# Exploring a minibinder for methylglyoxal synthase

The target is methylglyoxal synthase from Pseudomonadota.

Target sequence: MSHSPETPPRMTIGLVAHDGQKRAMGQWVAANATVLGHHALVATGTTARVLKEQNPTFDITGLKSGPFGGDQQLGALIAEGHLDCLIFFVDPMEPQPHDVDVKALIRLAQVHEIPAACNRATADLMITSPLFGVLRAGSFPPAEERFAVYANRKV

Starting minibinder: GDDDDDRRREFRALMRRVIPSIRRSFAYLAEIGDDPEEVLARGEYWVATLEALAESDDPEYRATFLRLAQ

Computed backbone of the complex, before any changes:
Amino acid sequence: MSHSPETPPRMTIGLVAHDGQKRAMGQWVAANATVLGHHALVATGTTARVLKEQNPTFDITGLKSGPFGGDQQLGALIAEGHLDCLIFFVDPMEPQPHDVDVKALIRLAQVHEIPAACNRATADLMITSPLFGVLRAGSFPPAEERFAVYANRKV
Amino acid sequence: GDDDDDRRREFRALMRRVIPSIRRSFAYLAEIGDDPEEVLARGEYWVATLEALAESDDPEYRATFLRLAQ
């Protein structure tokens, strides 16, 4: 079993879940409190509310809800390099109300090369990886630099 | 001075940086995506939302966002 030789830097972790996954995410956070309690946890309004109910002693920062721009707050943190990883529990088995802002959030994470997990299995691999806490915002060239390289490529 | 006034100025400066960054990020997606018109429109919706939040001058929103952007 590998061990980190020192405490990794404190990261800011974004947490989002579809309605049917919010309670499962709260249970997942509680099950991994040792790892996650070291970091700053941030969630949009409804998700934050459910997570706080299930983890009342856990310091979870709640952003605005969707109508008040919570997803846009997370997107702004991603674009400015202040969100280090995104964990989004997607519900693939049930029709969802159209959630274009959450899908846009995932696309922003891709543009800015932050670690992103779209299910529990990937989140588990992410938080148990020796690279968790090492790969973060700023680990890859800024999007502007990468875009310039891409624009000059022949495909 | 007034801590709230300083926070308002800092927040507005942050938003002036954030808004072009969001536009640029969605421009990236539009350059490589299959539906650039839809992607650009979504980006402008996000910008409009962030501008509206900045103009609302909500002290709790401002304080939370500034703390997380540090």

Every structure and effect on binding here is a computed, presumably reasonable guess, not a measurement.

## G to D at position 33

What does this mutation in a binder loop do?

Prediction: It boosts binding. G33 has no lasting contact with the target, whereas D33 forms a salt bridge with the target's R107, which probably explains the gain. This mutant becomes the best design so far.

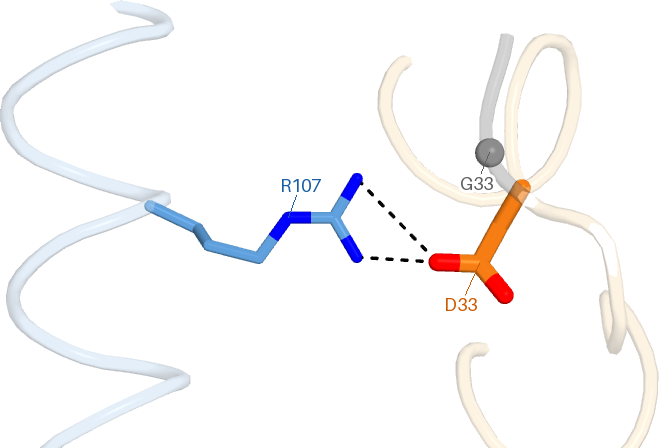
G to D at position 33 beside R107, with the old side chain gray, the new one orange and target residues blue. Only one of the repeated predictions is pictured each time, with dashes for its possible hydrogen bonds; a bond that most other predictions lack is treated as absent in the text.

## T to M at position 49

How does methionine fare in the binder's second helix?

Prediction: Binding is essentially unchanged. T49 rests against the target's Q72, and the longer M49 also reaches F68. However, the binder's L50 loses the target's A76, perhaps cancelling the benefit. T49 stays.

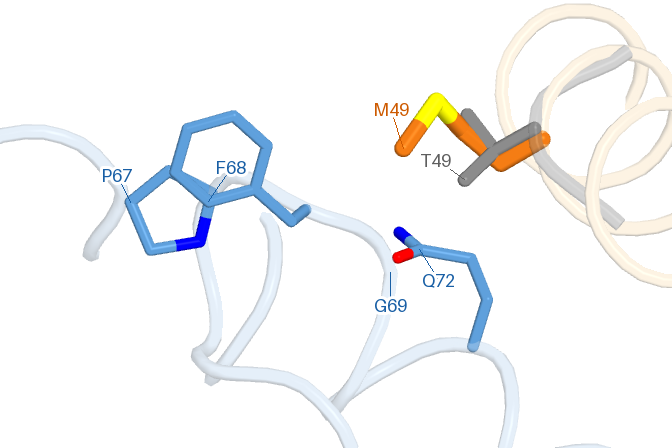
T to M at position 49, with target residues P67, F68, G69 and Q72.

## T to Q at position 49

And glutamine at the same spot?

Prediction: The effect is strongly negative. Where T49 meets the target's Q72, Q49 leaves the binder without a reliable placement. Glutamine has roughly methionine's reach, so its polar tip may sit poorly near the target's F68. The mutant is dropped.

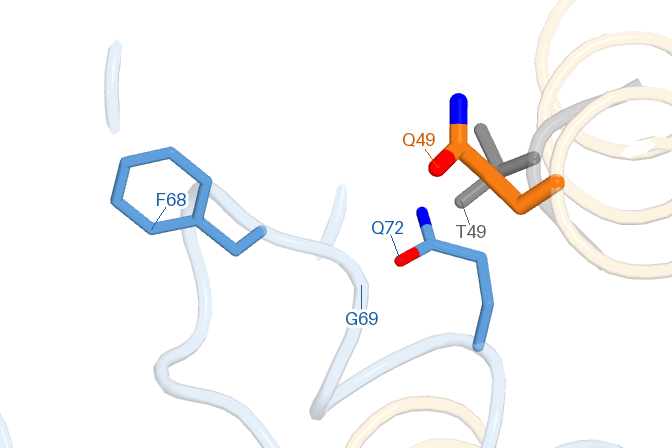
T to Q at position 49, overlaid on the earlier design's pose, with target residues F68, G69 and Q72.

## V to K at position 18

What follows from a positive charge in the first helix?

Prediction: It diminishes binding. V18 nestles against the target's A76 and E80, while the mutant's position on the target is uncertain. Despite the nearby acid, this spot seems to prefer a nonpolar side chain. V18 stays.

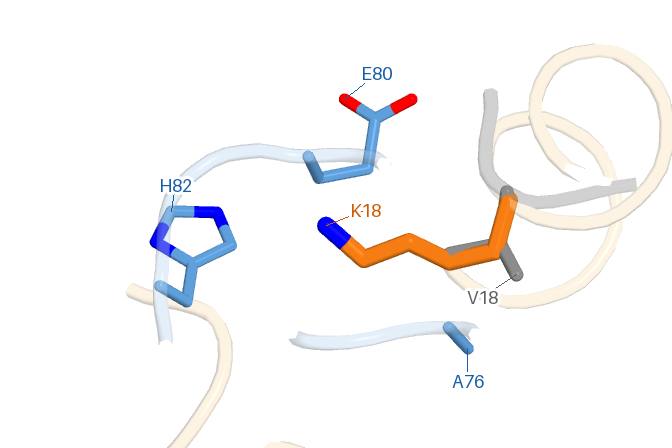
V to K at position 18, with target residues A76, E80 and H82.

## R to L at position 67

Does leucine change anything in the third helix?

Prediction: The effect is neutral. R67 hydrogen-bonds to the target's T61, and L67 makes no persistent contact. The binder's Y28 also loses the target's A143 and E144. The hydrogen bond appears dispensable, but with nothing gained, R67 stays.

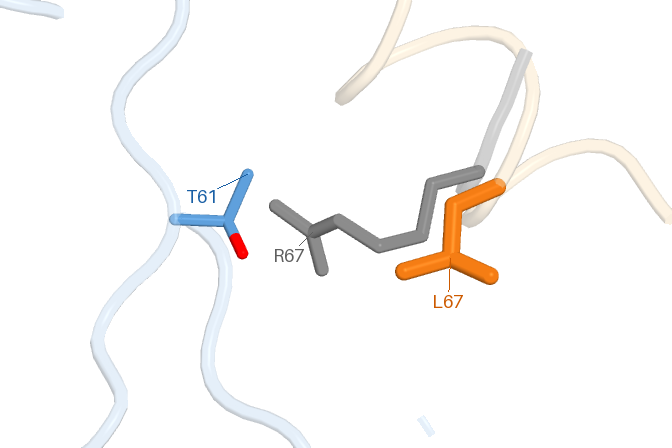
R to L at position 67, with target residue T61.

## W to L at position 46, R to Y at position 67

What do these two mutations do together?

Prediction: They sharply diminish binding, and no dependable complex emerges. W46 lies against the target's D71, Q72, D101, A104, L105 and L108 and hydrogen-bonds to D101, a role leucine is too small and nonpolar to reproduce. Since R67's bond to the target's T61 seems expendable, losing tryptophan is the likelier cause, though tyrosine is not tested alone. Neither mutation is kept.

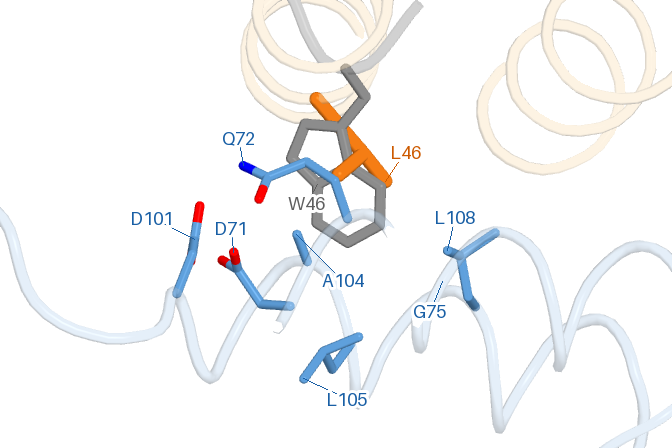
W to L at position 46, with target residues D71, Q72, G75, D101, A104, L105 and L108.

## S to A at position 21, R to L at position 42, T to M at position 49, Y to Q at position 61

How do mutations across all three helices add up?

Prediction: The effect is positive. Y61 only leans on the target's Q73, whereas the polar Q61 hydrogen-bonds to Q73 and the G62 backbone and touches L63 and K64. M49 again adds the target's F68 while the binder's L50 loses A76.

A21 gives up serine's hydrogen bond to the target's A79 backbone and just grazes A79 and E80. L42 keeps the target's V100 but forfeits arginine's salt bridge with D101. No single mutation can be credited, and all four carry forward.

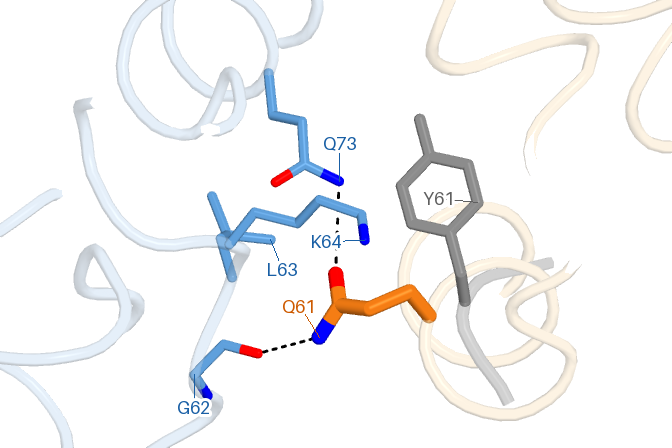
Y to Q at position 61, with target residues G62, L63, K64 and Q73.

## R to K at position 67

What happens when one positive residue replaces another?

Prediction: Binding holds about level. R67 now only brushes the target's T61. K67 has no regular contact, while the binder's L68 picks up T61. Position 67 again seems to matter little, and arginine remains.

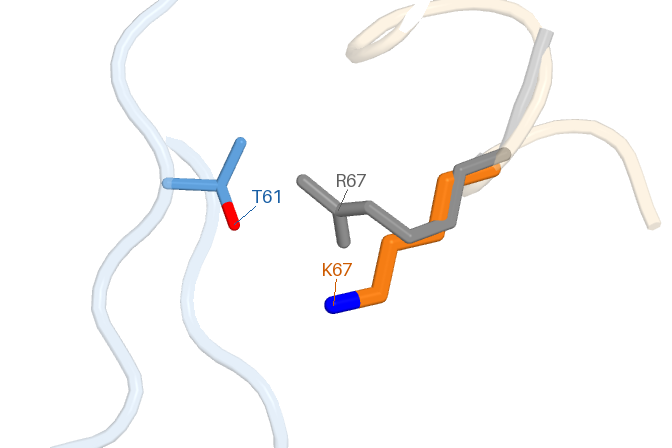
R to K at position 67, with target residue T61.

## V to E at position 18, D to N at position 58, F to Y at position 65

How does the binder take these three mutations?

Prediction: The effect is severely negative, with no trustworthy binding arrangement. E18 would put an acid where valine meets the target's A76 and acidic E80. N58 removes the charge that pairs with the target's K64. Y65 adds a hydroxyl where phenylalanine contacts the target's Q73, A76 and L77. Any could contribute, and none is kept.

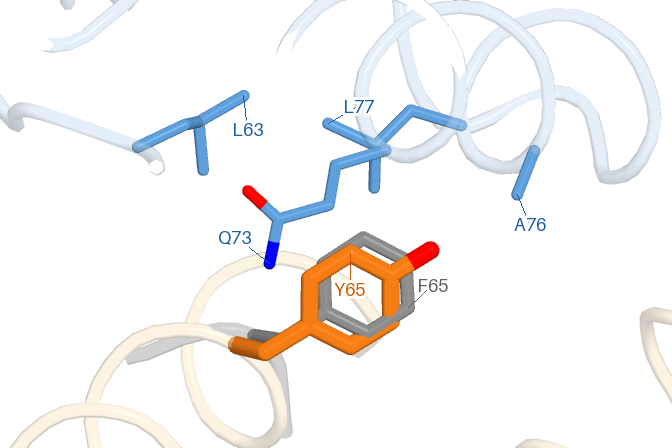
F to Y at position 65, with target residues L63, Q73, A76 and L77.

## S to E at position 56

What comes of an acid in the loop before the third helix?

Prediction: This mutation boosts binding. S56 makes no sustained contact, but E56 takes over the salt bridge to the target's K64 from the binder's D58. The binder's Q61 also loses the target's G62 and L63. Glutamate may simply be better placed to reach the lysine. This is now the best design so far.

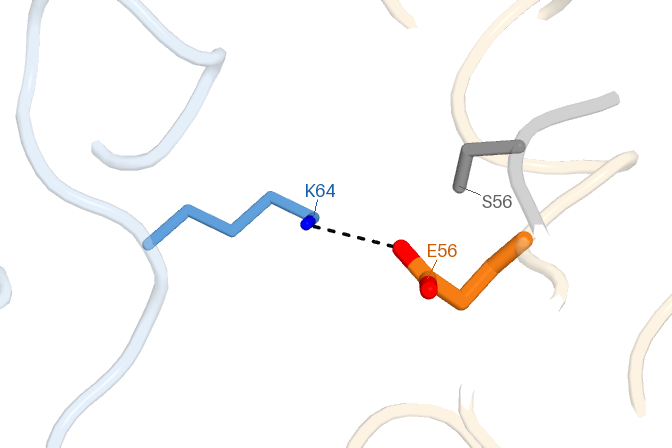
S to E at position 56, with target residue K64.

## T to G at position 64

What does removing this third-helix side chain do?

Prediction: It makes little difference. T64 skims the target's T61 and G62, and G64 skims only T61, while the binder's Q61 regains its bond to the G62 backbone. Threonine seems to add little here, but it stays.

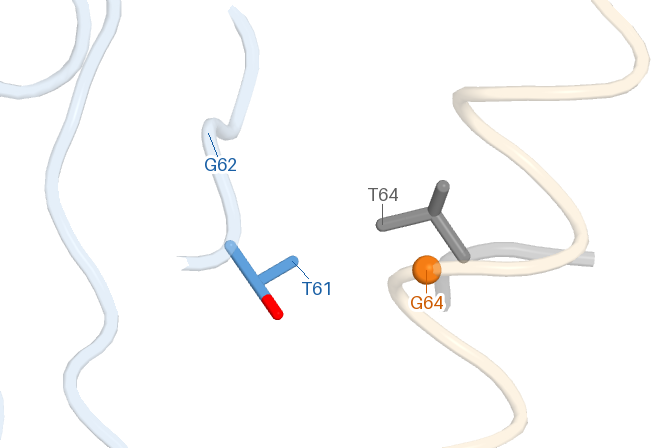
T to G at position 64, with target residues T61 and G62.

## V to L at position 18, Y to R at position 45, F to I at position 65

Where does this combination leave the design?

Prediction: The effect is positive. L18 keeps valine's contacts with the target's A76 and E80 and remains nonpolar. R45 loses tyrosine's faint contacts with the target's Q72 and D101. I65 only grazes the target's L63 and Q73, where phenylalanine sits firmly against Q73 and L77.

Elsewhere, the binder's A21, Y28 and M49 gain contact with the target's E80, V111 and G69, respectively. The binder may settle more snugly overall, though the individual contributions are unknown. All three mutations carry forward.

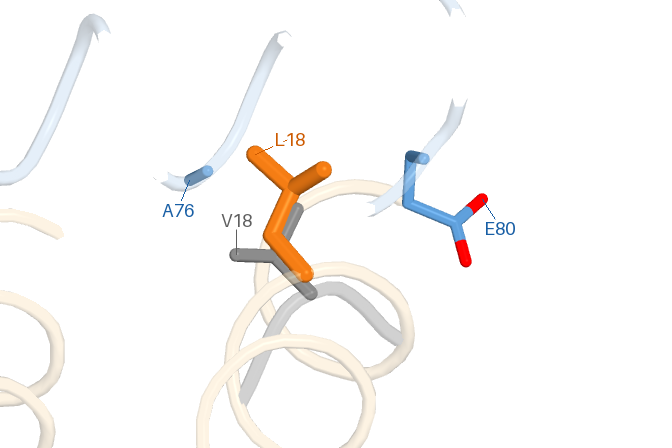
V to L at position 18, with target residues A76 and E80.

## W to F at position 46, L to I at position 50, L to E at position 68

What is the result of changing these three hydrophobic residues?

Prediction: Binding is greatly diminished, and the model cannot place the binder with confidence. F46 is smaller than tryptophan and cannot donate its hydrogen bond to the target's D101. I50 reshapes the side chain that meets the target's Q72 and A76. E68 brings charge to leucine's nonpolar site on the target's V42 and L77. The causes cannot be separated, and the mutant is discarded.

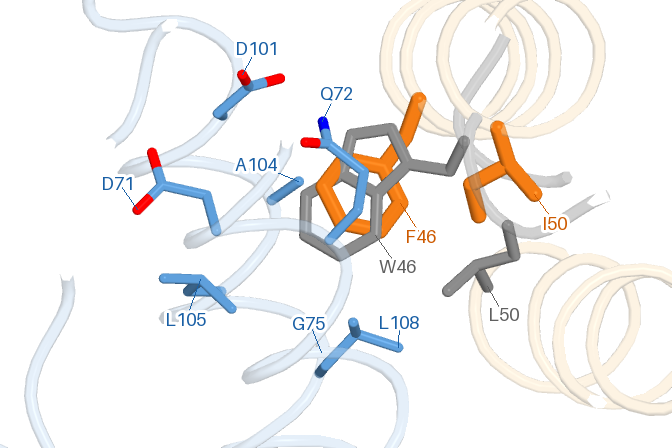
W to F at position 46 and L to I at position 50, with target residues D71, Q72, G75, D101, A104, L105 and L108.

## S to K at position 25

How does lysine do in this part of the first helix?

Prediction: The effect is strongly negative. S25 hydrogen-bonds to the target's H112. K25 trades that bond for contacts with L108, H112 and E144, including a salt bridge to E144. Meanwhile the binder's F26, L29 and W46 lose the target's L108, V111 and D71, respectively. The long side chain probably disturbs packing that is worth more than the new charge pair. S25 stays.

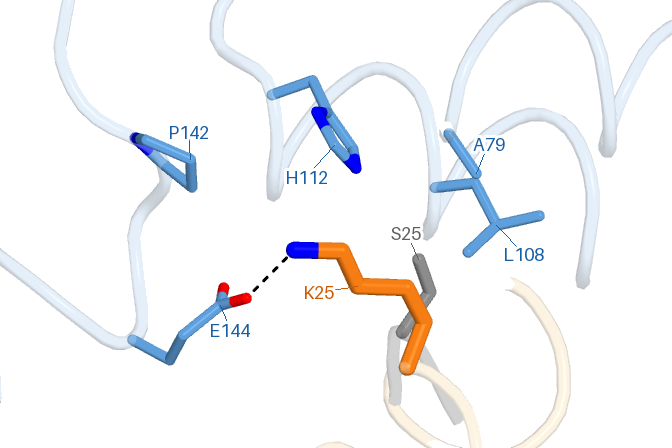
S to K at position 25, with target residues A79, L108, H112, P142 and E144.

## L to G at position 53

What does glycine do in the second helix?

Prediction: It diminishes binding substantially. L53 lies against the target's K64, G69 and Q73, and G53 maintains none of these contacts. Glycine likely leaves a gap and may also loosen the helix. Leucine is retained.

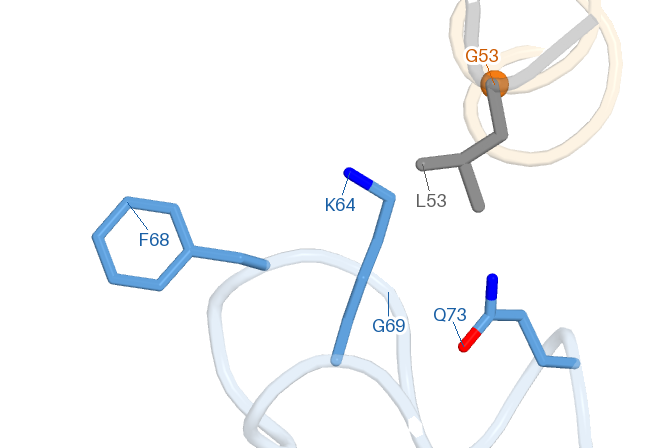
L to G at position 53, with target residues K64, F68, G69 and Q73.

## E to S at position 31, I to E at position 32, Q to K at position 61, T to G at position 64

What is the combined effect of these four?

Prediction: It is heavily negative, and the mutant finds no convincing position. E31 only brushes the target's F147, and T64 the target's T61 and G62, with G64 neutral in an earlier mutant. Suspicion therefore falls on E32, which puts charge where isoleucine meets the target's aromatic F147 and Y150, and on K61, which puts like charge where glutamine touches the target's K64. Neither is tested alone, and nothing is kept.

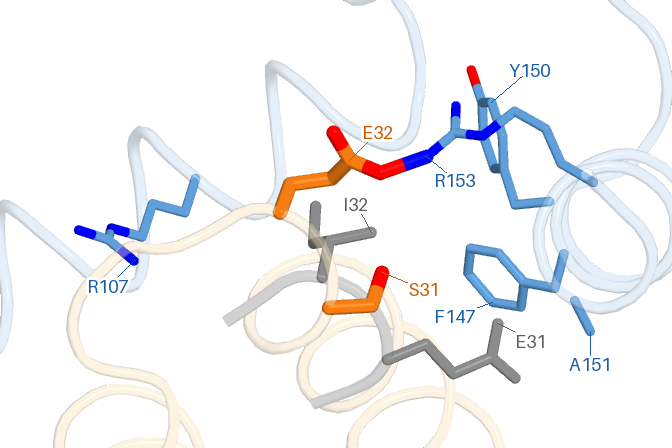
I to E at position 32 and E to S at position 31, with target residues R107, F147, Y150, A151 and R153.

## P to E at position 20, Y to F at position 28

How does this pair in the first helix fare?

Prediction: The pair boosts binding. Neither P20 nor E20 engages the target consistently. F28 keeps tyrosine's contacts with the target's A143, E144 and F147 but loses V111. The contacts do not explain the gain. Replacing proline might steady the helix, but neither mutation is isolated. Both are kept.

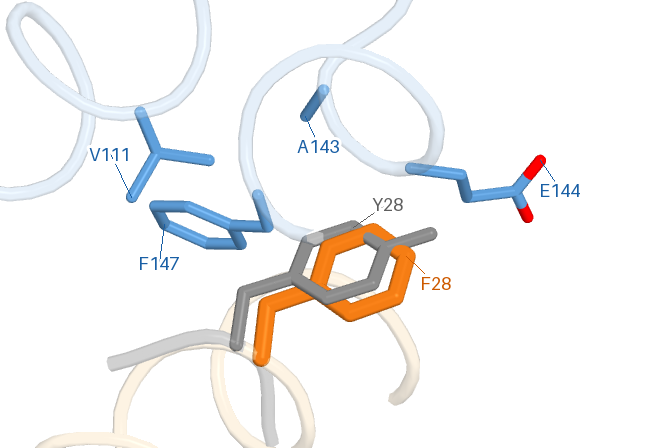
Y to F at position 28, with target residues V111, A143, E144 and F147.

## The resulting design

This last mutant is the best overall, with a confidently modelled interface and predicted binding far better than the starting design's.

Final sequence: GDDDDDRRREFRALMRRLIEAIRRSFAFLAEIDDDPEEVLALGERWVAMLEALAEEDDPEQRATILRLAQ

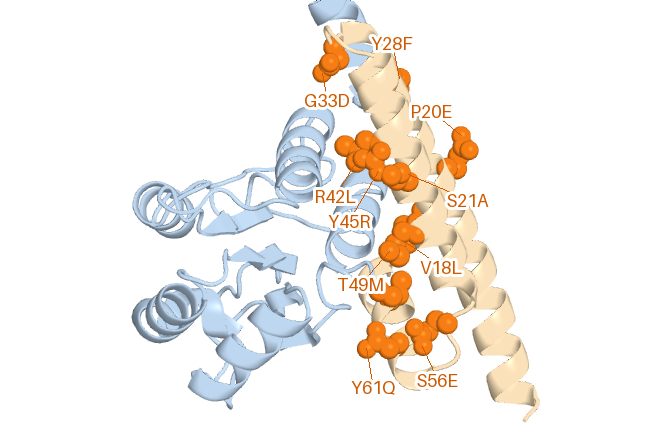
The final complex, with the target pale blue, the binder pale orange and side chains that differ from the start as orange spheres.

## What does this target want from a binder?

The predictions favor tryptophan at binder position 46, lying between the target's D71–G75 and D101–L108 stretches and hydrogen-bonding to D101. Both mutants that replace it fare far worse, though each carries other mutations.

Around it, they favor nonpolar binder side chains: L53 against the target's K64, G69 and Q73, leucine or valine at 18 against A76 and E80, and L68 against V42 and L77. The binder's F28 and I32 cover the target's F147, while its F26, L29 and L50 extend the packing. Position 25 appears to need a small hydrogen-bonding partner for the target's H112.

Acids in the binder's loops, D33 and E56, are favored opposite the target's R107 and K64, and the binder's R17 pairs with the target's E80 from start to finish. Binder positions 64 and 67 look tolerant.

The predictions argue against lysine at 18 or 25, glutamine at 49 and glycine at 53, and less directly against acids at 18, 32 or 68. A new salt bridge appears to help only when the core packing survives.